A tryptophan on one strand of the UPF0102 protein RS24_01675, from Alphaproteobacteria, marked this site: both a strand and a helix of the starting 91-residue minibinder leaned on it. All structures and binding changes here came from computational modelling, not measurement.

Target: MIFTEKKKLQNKKIQAYRRGIRAEIVAGLYLSVTGWRVLVWRWKCPLGEIDLVAKRGKIISFIEVKARRNEQAAIDSITAHQWRRISNAADLFMARHGQYADCSWRFDAIIIVPRKWPRRFKNMWLD

Starting binder: MFFLGMFLESKSNPDKEHQVSFLIKKNGMIIKPSNGSPSKYSKTSEEAYKYIKELAEKVDGEFEYLESEEAFKEFFELALEELEKFLEELQ

Predicted complex (target, then binder):
């Protein structure tokens, strides 16, 4: 039934939305308790988008969040193409926000695996 | 208590951005705009969403991920739920 199939697609989209939002909330909590201030959630620009931007001292972290059943699958899911898009977006973020001109920055991943504490993988992209 | 921010993007001028931050608390959320508008504590998703819509109208903008009241309600509820779980695990 076309009626039933449309409802199933909508439910699938809603569940994916909830999973994405939940993972990013958990990552934000993890950042907060580890001394980071989340500057922006889901920063979008013409060059790309960044899941979280956080600051601790003079360091800005541009963060990709992945929730997967295991850590290796999550790490492997972030491609070089995706990191390049994140890097391009980060360049624009730094250009638009001169108040951070004295900060260094890096690219990190936060990996969410069920029933485990979030893990941060530092320096996922050089340059 | 934790802090999430997002930018309102103007539809008429995409180079204009205004940040709105959410300070997540146990029983609600503080909506904290960067543009001089007052911060507002909201205990319900309905109150918070109303204020966010008012802020968006001032800048001719919208939140791409929070454009519906239902989507924002889910964000609001999930944020409070996850905060409570997180605090219980830190004891």
């Amino acid at each position: 039934m076309i009626f039933t199939e449309k409802k199933k697609l909508q439910n699938k989209k809603i569940q994916a939305y909830r999973r994405g939002i939940r993972a990013e909330i958990v990552a934000g909590l993890y950042l907060s308790v580890t001394g980071w201030r989340v500057l922006v959630w889901r920063w979008k620009c013409p060059l790309g988008e960044i899941d979280l931007v956080a600051k601790r001292g003079k360091i800005i972290s541009f963060i990709e969040v992945k929730a997967r059943r295991n850590e290796q699958a999550a790490i492997d899911s972030i491609t070089a193409h995706q990191w390049r898009r994140i890097s391009n977006a980060a360049d624009l973020f730094m250009a638009r926000h001169g108040q951070y001109a004295d900060c260094s920055w890096r690219f990190d991943a936060i990996i969410i695996v069920p029933r485990k504490w979030p893990r941060r993988f530092k320096n996922m992209w050089l340059d | 208590m934790f802090f999430l921010g997002m930018f309102l993007e103007s539809k008429s001028n995409p180079d204009k951005e205004h940040q709105v931050s959410f300070l997540i608390k146990k029983n609600g959320m503080i909506i904290k705009p960067s543009n001089g508008s007052p911060s507002k504590y909201s205990k319900t998703s309905e109150e918070a969403y109303k204020y966010i819509k008012e802020l968006a109208e001032k800048v001719d903008g919208e939140f791409e991920y929070l454009e519906s009241e239902e989507a924002f309600k889910e964000f609001f509820e999930l944020a409070l739920e996850e905060l409570e779980k997180f605090l219980e695990e830190l004891q």

Each candidate was made from the parent, meaning the best design up to that point. Mutations always refer to the binder.

## Candidate 1: E9Q

Glu9, on binder strand 1, had no consistent target contact. With E9Q, predicted engagement was enhanced, and this became the parent. Gln9 only grazed target Lys44 and Arg96, so the benefit may have been indirect: binder Gly5 gained a backbone hydrogen bond to target Val38, binder Glu17 a hydrogen bond to target Trp43, and binder Glu67 a salt bridge to target Lys44.

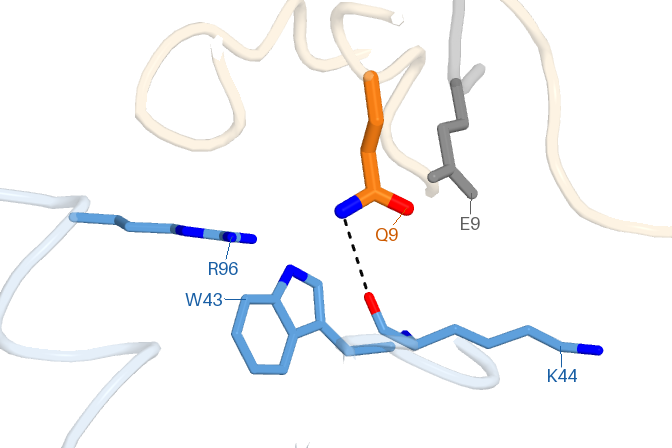
E9Q, with the old side chain gray, the new one orange, and target Trp43, Lys44 and Arg96 blue. The close-ups each come from a single predicted structure, whose polar contacts are dashed; the text goes by what most predictions agree on, which may be fewer bonds.

## Candidate 2: D15E

Asp15, in a binder loop, formed a salt bridge with target Arg96. By the model's reckoning, D15E bound about as well as the parent, which was kept. The longer glutamate merely brushed the arginine, suggesting that this bridge contributed little.

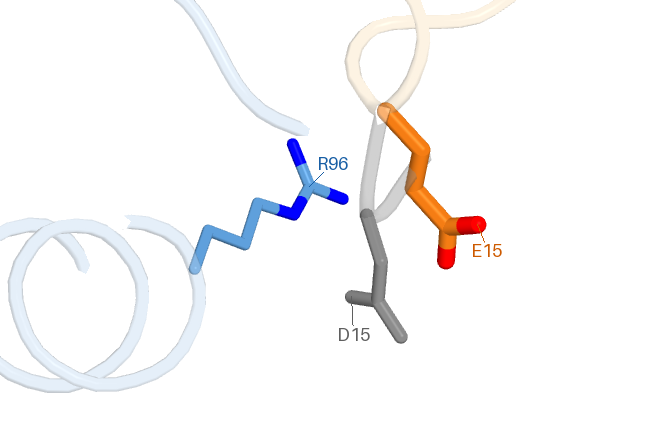
D15E beside target Arg96.

## Candidate 3: F3Q/L83F

Phe3 on strand 1 rested against target Arg37, while Leu83 on helix 2 skimmed target Leu29. Computed binding was tighter, and both mutations were carried forward. Gln3 lightly touched target Ser32, Arg37 and Val38, and Phe83 still only skimmed Leu29. These contacts did not explain the gain.

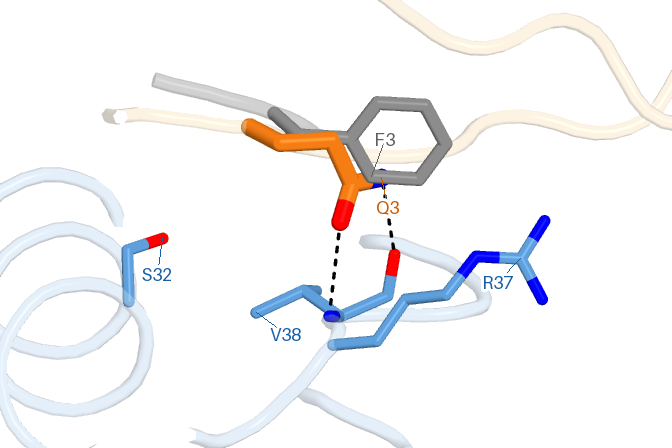
F3Q with target Ser32, Arg37 and Val38.

## Candidate 4: F7M/Q19W/F75I

Phe7 on strand 1 nestled among target Val40, Trp43, Phe93 and His97. Gln19 on strand 2 hydrogen-bonded to the target's Leu39 backbone, and Phe75 on helix 2 lay against target Ile25 and Trp41. The combination seemed to hurt predicted binding badly and was dropped. Met7 kept only Trp43, and Ile75 only Trp41. Trp19 covered target Leu39, Val40, Phe93 and His97, but apparently could not make up for two lost rings and a hydrogen bond.

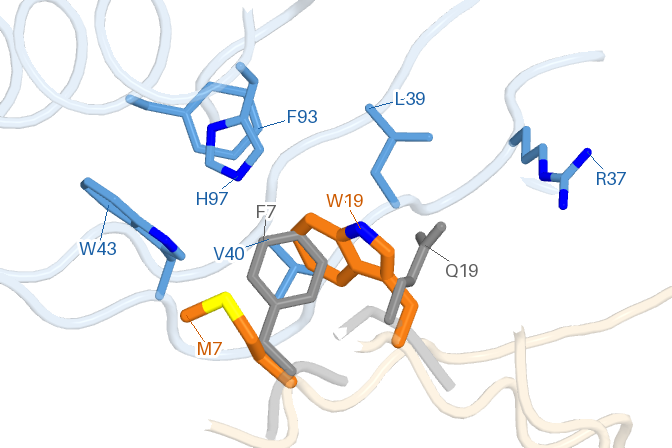
F7M/Q19W with target Leu39, Val40, Trp43, Phe93 and His97.

## Candidate 5: L78I

Leu78 on helix 2 sat against target Ile21 and Arg22. With L78I, engagement was expected to be preserved, and the parent stayed. Ile78 also reached target Arg18 and Ile25, while binder Phe7 lost target His97. Either branched hydrophobe seemed adequate.

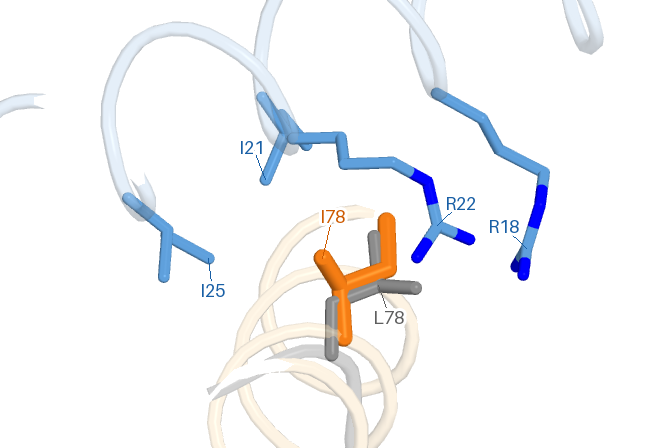
L78I with target Arg18, Ile21, Arg22 and Ile25.

## Candidate 6: Q3M/E70R/E82D

Gln3 made light contacts around target Arg37. On helix 2, Glu70 grazed target Tyr17, and Glu82 salt-bridged target Arg22 while lying against Ile25 and Val26. The model rated this a far weaker binder, so it was discarded. Met3 leaned on Arg37, Arg70 found no lasting partner, and Asp82 kept the bridge but lost both hydrophobic neighbours. Shorter reach, or added positive charge near an arginine-rich helix, may have been responsible.

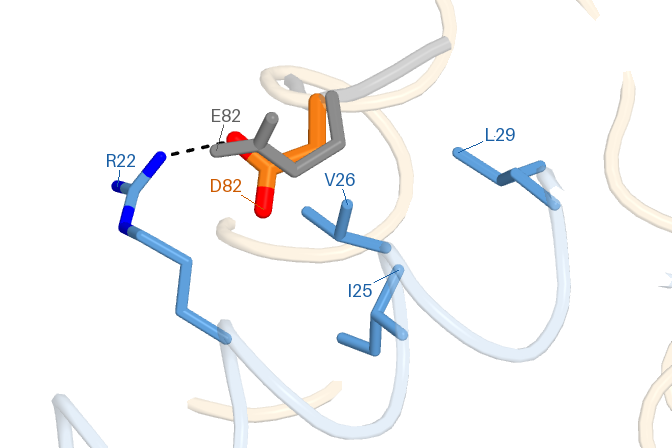
E82D with target Arg22, Ile25, Val26 and Leu29.

## Candidate 7: L4N/E70Q/F86R

Leu4 on strand 1 contacted target Val38, Glu70 brushed target Tyr17, and Phe86 on helix 2 covered target Leu29, Val33 and Trp117. Computed binding was essentially unaltered, and the parent was retained. Arg86 gave up most of that packing, while Asn4 kept Val38 and hydrogen-bonded to the target's Trp41 backbone. Gains and losses may have cancelled.

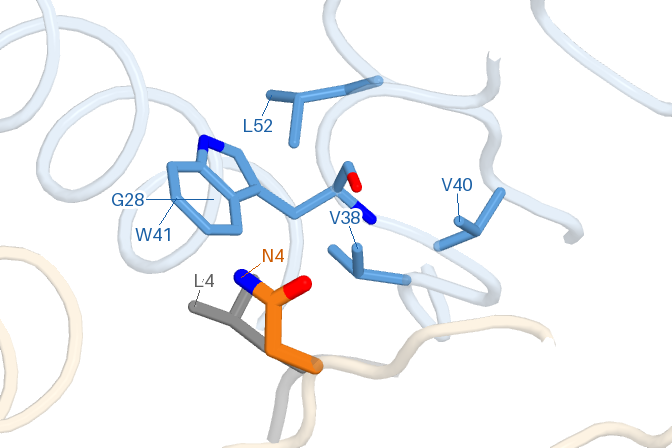
L4N with target Val38, Val40 and Trp41.

## Candidate 8: E17D/Q19W/A79F

On strand 2, Glu17 hydrogen-bonded to target Trp43 and His97, and Gln19 to the target's Leu39 backbone. Ala79 on helix 2 touched target Ile25. These mutations appeared very damaging to modelled binding and were rejected. Phe79 stayed on Ile25, but Asp17 lost its partners and Trp19 only grazed target Gln99. The missing hydrogen bonds were a likely cause.

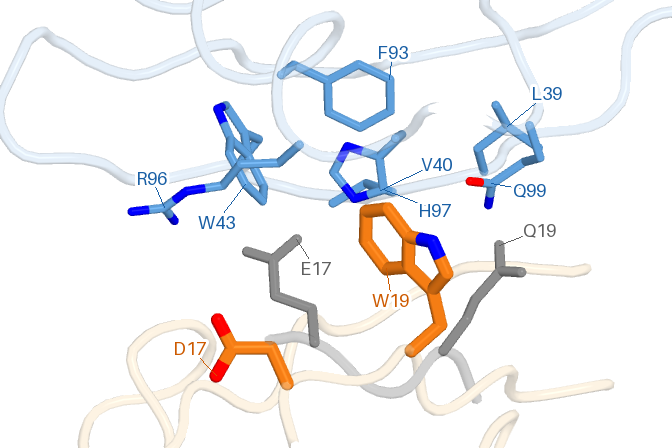
E17D/Q19W with target Leu39, Trp43, His97 and Gln99.

## Candidate 9: E17D/F86L

Glu17 linked target Trp43 and His97, while Phe86 lay on target Leu29, Val33 and Trp117. With both replaced, predicted engagement was impaired, so neither mutation was kept. The binder shifted, with Leu86 retaining those neighbours and Asp17 again disengaged. Aspartate was probably too short to replace glutamate here.

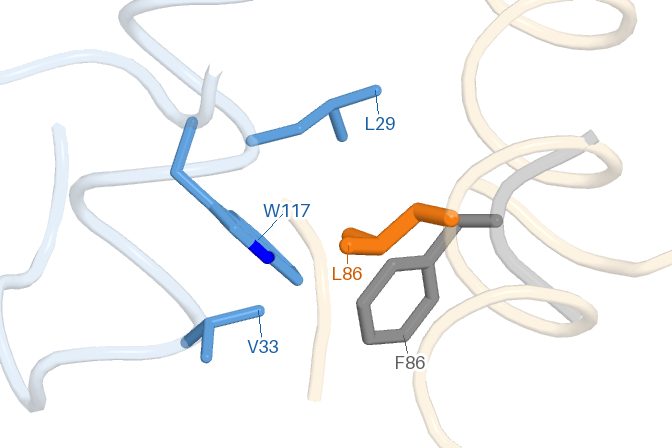
F86L with target Leu29, Val33 and Trp117.

## Candidate 10: Y65N/E81Q/E82P

Tyr65, in a binder loop, skimmed target Trp41, while Glu81 and Glu82 on helix 2 both paired with target Arg22. By the model's reckoning this variant bound far more weakly, and it was dropped. The binder moved, and although Asn65 engaged target Arg42 and the Trp41 backbone, Gln81 and Pro82 lost contact. Besides the missing salt bridges, proline may have distorted the helix.

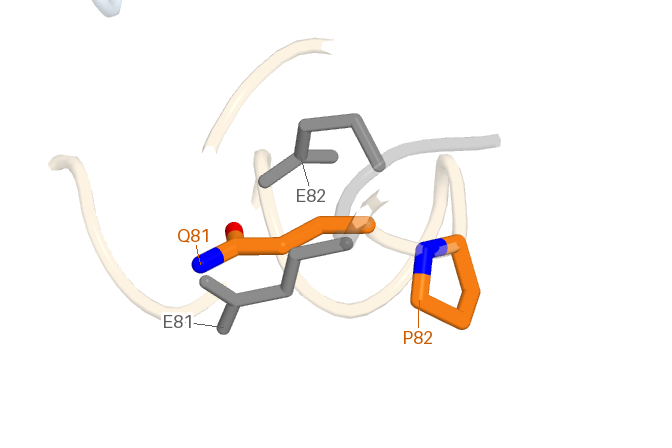
E81Q/E82P, with the old binder overlaid on the new pose and no target residue near enough to draw.

## Candidate 11: Q3Y/F76Y/A79L

Gln3 sat loosely by target Arg37, Phe76 on helix 2 had no regular target partner, and Ala79 met target Ile25. Computed binding was weaker, leaving the parent in place. Tyr3 settled on Arg37, Tyr76 remained uninvolved, and Leu79 kept Ile25. Added bulk may have displaced neighbours, since binder Phe2 lost target Ile25 and Gly28, and binder Leu78 lost target Arg22.

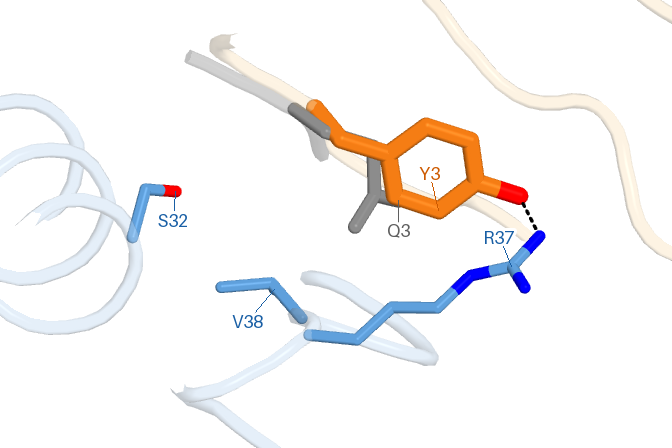
Q3Y with target Ser32, Arg37 and Val38.

## Candidate 12: E74K/L78A

On helix 2, Glu74 salt-bridged target Arg18, and Leu78 rested on target Ile21 and Arg22. The pair seemed to hurt predicted binding severely and was discarded. Lys74 put a positive charge beside Arg18, and Ala78 scarcely reached target Arg22 and Ile25. Repulsion and lost packing were both plausible causes.

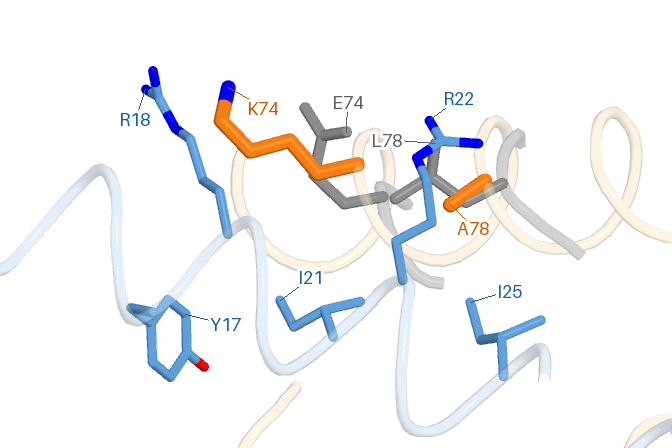
E74K/L78A with target Arg18, Ile21, Arg22 and Ile25.

## Candidate 13: E74D/F86I

Glu74 paired with target Arg18, and Phe86 spanned target Leu29, Val33 and Trp117. With these mutations, engagement was expected to be impaired, and the parent stayed. Asp74 held the salt bridge, but Ile86 kept only Leu29. Reduced coverage may have mattered, although candidate 7 had tolerated a similar loss alongside different mutations.

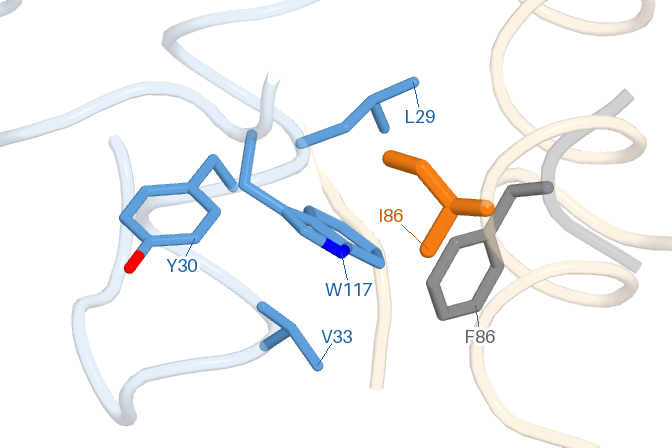
F86I with target Leu29, Tyr30, Val33 and Trp117.

## Candidate 14: F7Y/E17M/E81Q

Phe7 occupied the target's aromatic cluster, Glu17 bonded to target Trp43 and His97, and Glu81 paired with target Arg22. The model judged this variant a weaker binder, and it was set aside. Tyr7 kept the same neighbours, Met17 lay against target Arg96 and His97 without hydrogen bonds, and Gln81 traded its salt bridge for a hydrogen bond. Poorer polar contacts were the likeliest explanation.

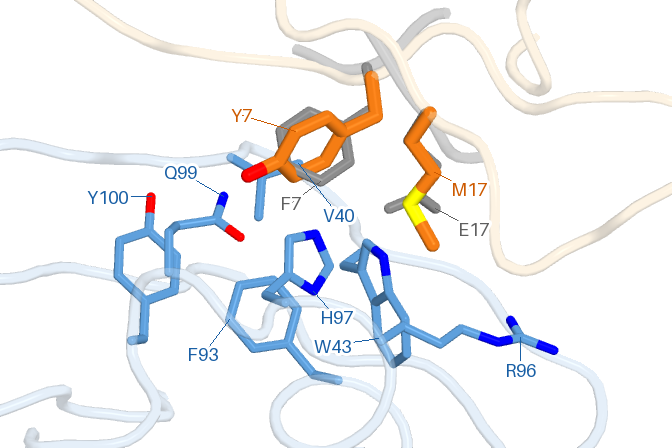
F7Y/E17M with target Val40, Trp43, Phe93, Arg96 and His97.

## Candidate 15: E64K/Y65S/A79L

In the binder loop, Glu64 had no stable target contact and Tyr65 grazed target Trp41, while Ala79 on helix 2 touched target Ile25. Computed binding was tighter, making this the parent. Lys64 lay against target Lys44 despite their like charges, Ser65 met target Trp41 and Arg42, and binder Leu66 joined in on Trp41. Leu79 kept Ile25. A smaller residue at 65 may have let the loop settle closer, though no mutation was isolated. Binder Phe2 lost the same contacts as in candidate 11, so that loss alone was unlikely to explain the earlier decline.

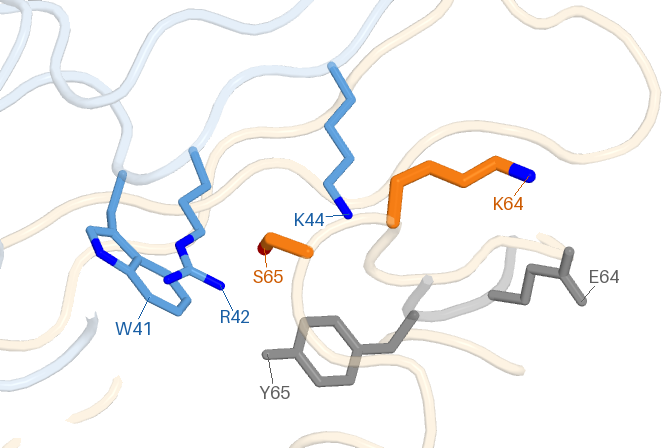
E64K/Y65S with target Trp41, Arg42 and Lys44, the old binder overlaid on the new pose.

## Candidate 16: F2V/M6F/I24Y

On strand 1, Phe2 contacted target Leu29 and Ser32, and Met6 pressed on target Trp41. Ile24 on strand 2 brushed target Leu29. This set appeared to hurt modelled binding greatly and was rejected. Val2 kept its partners, but Phe6 only skimmed target Leu39, Val40 and Trp41, and Tyr24 lost contact. Binder Phe7 also left target Phe93, so a rigid ring at 6 may have fitted less well than flexible methionine.

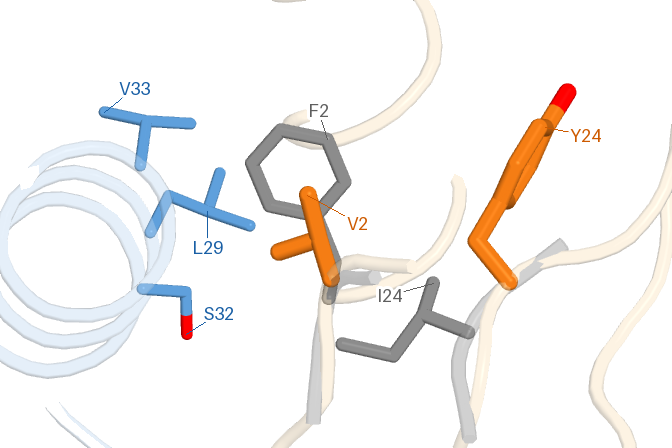
F2V/I24Y with target Leu29, Ser32 and Val33.

## Candidate 17: E89A

Glu89 on helix 2 just reached target Trp117. With E89A, predicted engagement was preserved, and the parent was kept. Ala89 made similarly slight contact, suggesting a peripheral position.

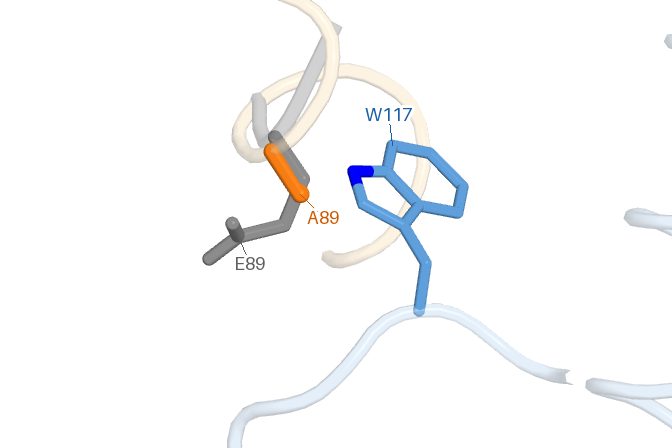
E89A beside target Trp117.

## The resulting design

Candidate 15 was best overall, carrying F3Q/E9Q/E64K/Y65S/A79L/L83F. It was predicted to bind far better than the start, with a confidently modelled interface.

Final binder: MFQLGMFLQSKSNPDKEHQVSFLIKKNGMIIKPSNGSPSKYSKTSEEAYKYIKELAEKVDGEFKSLESEEAFKEFFELLLEEFEKFLEELQ

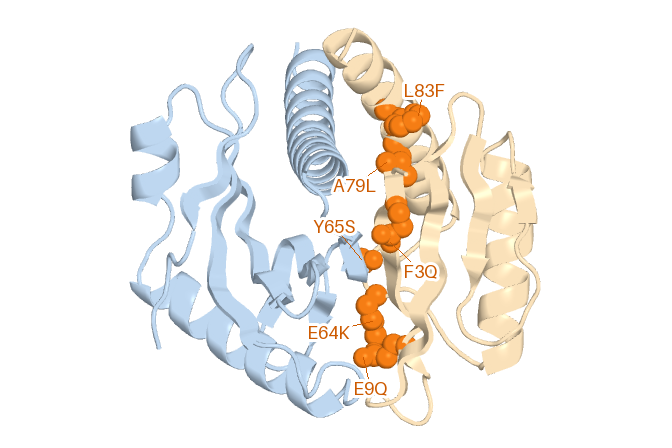
The final complex, with the target pale blue, the binder pale orange, and side chains that differ from the start as orange spheres.

## What the predictions favored

The predictions favored a binder strand paired through the Gly5 backbone with target Val38 and Trp41, placing Met6 on that tryptophan and Phe7 among target Val40, Trp43, Phe93 and His97. Binder Glu17 and Gln19 supplied hydrogen bonds alongside. Glutamine at 9 helped on its own, whereas glutamine at 3 and serine at 65 were favored only within combinations.

Along binder helix 2, the preferred pattern was glutamates at 74, 81 and 82 facing target Arg18 and Arg22, with hydrophobes at 75, 78, 79 and 86 covering target Ile21, Ile25, Leu29, Val33 and Trp117. Binder positions 15, 78 and 89 tolerated glutamate, isoleucine and alanine, respectively.

The changes to avoid, all inferred from combined mutations, were shortening the acids at 17, 74 or 82, methionine at 17, tryptophan at 19, a ring at 6, lysine at 74, proline at 82, and smaller side chains at 7, 75 or 78.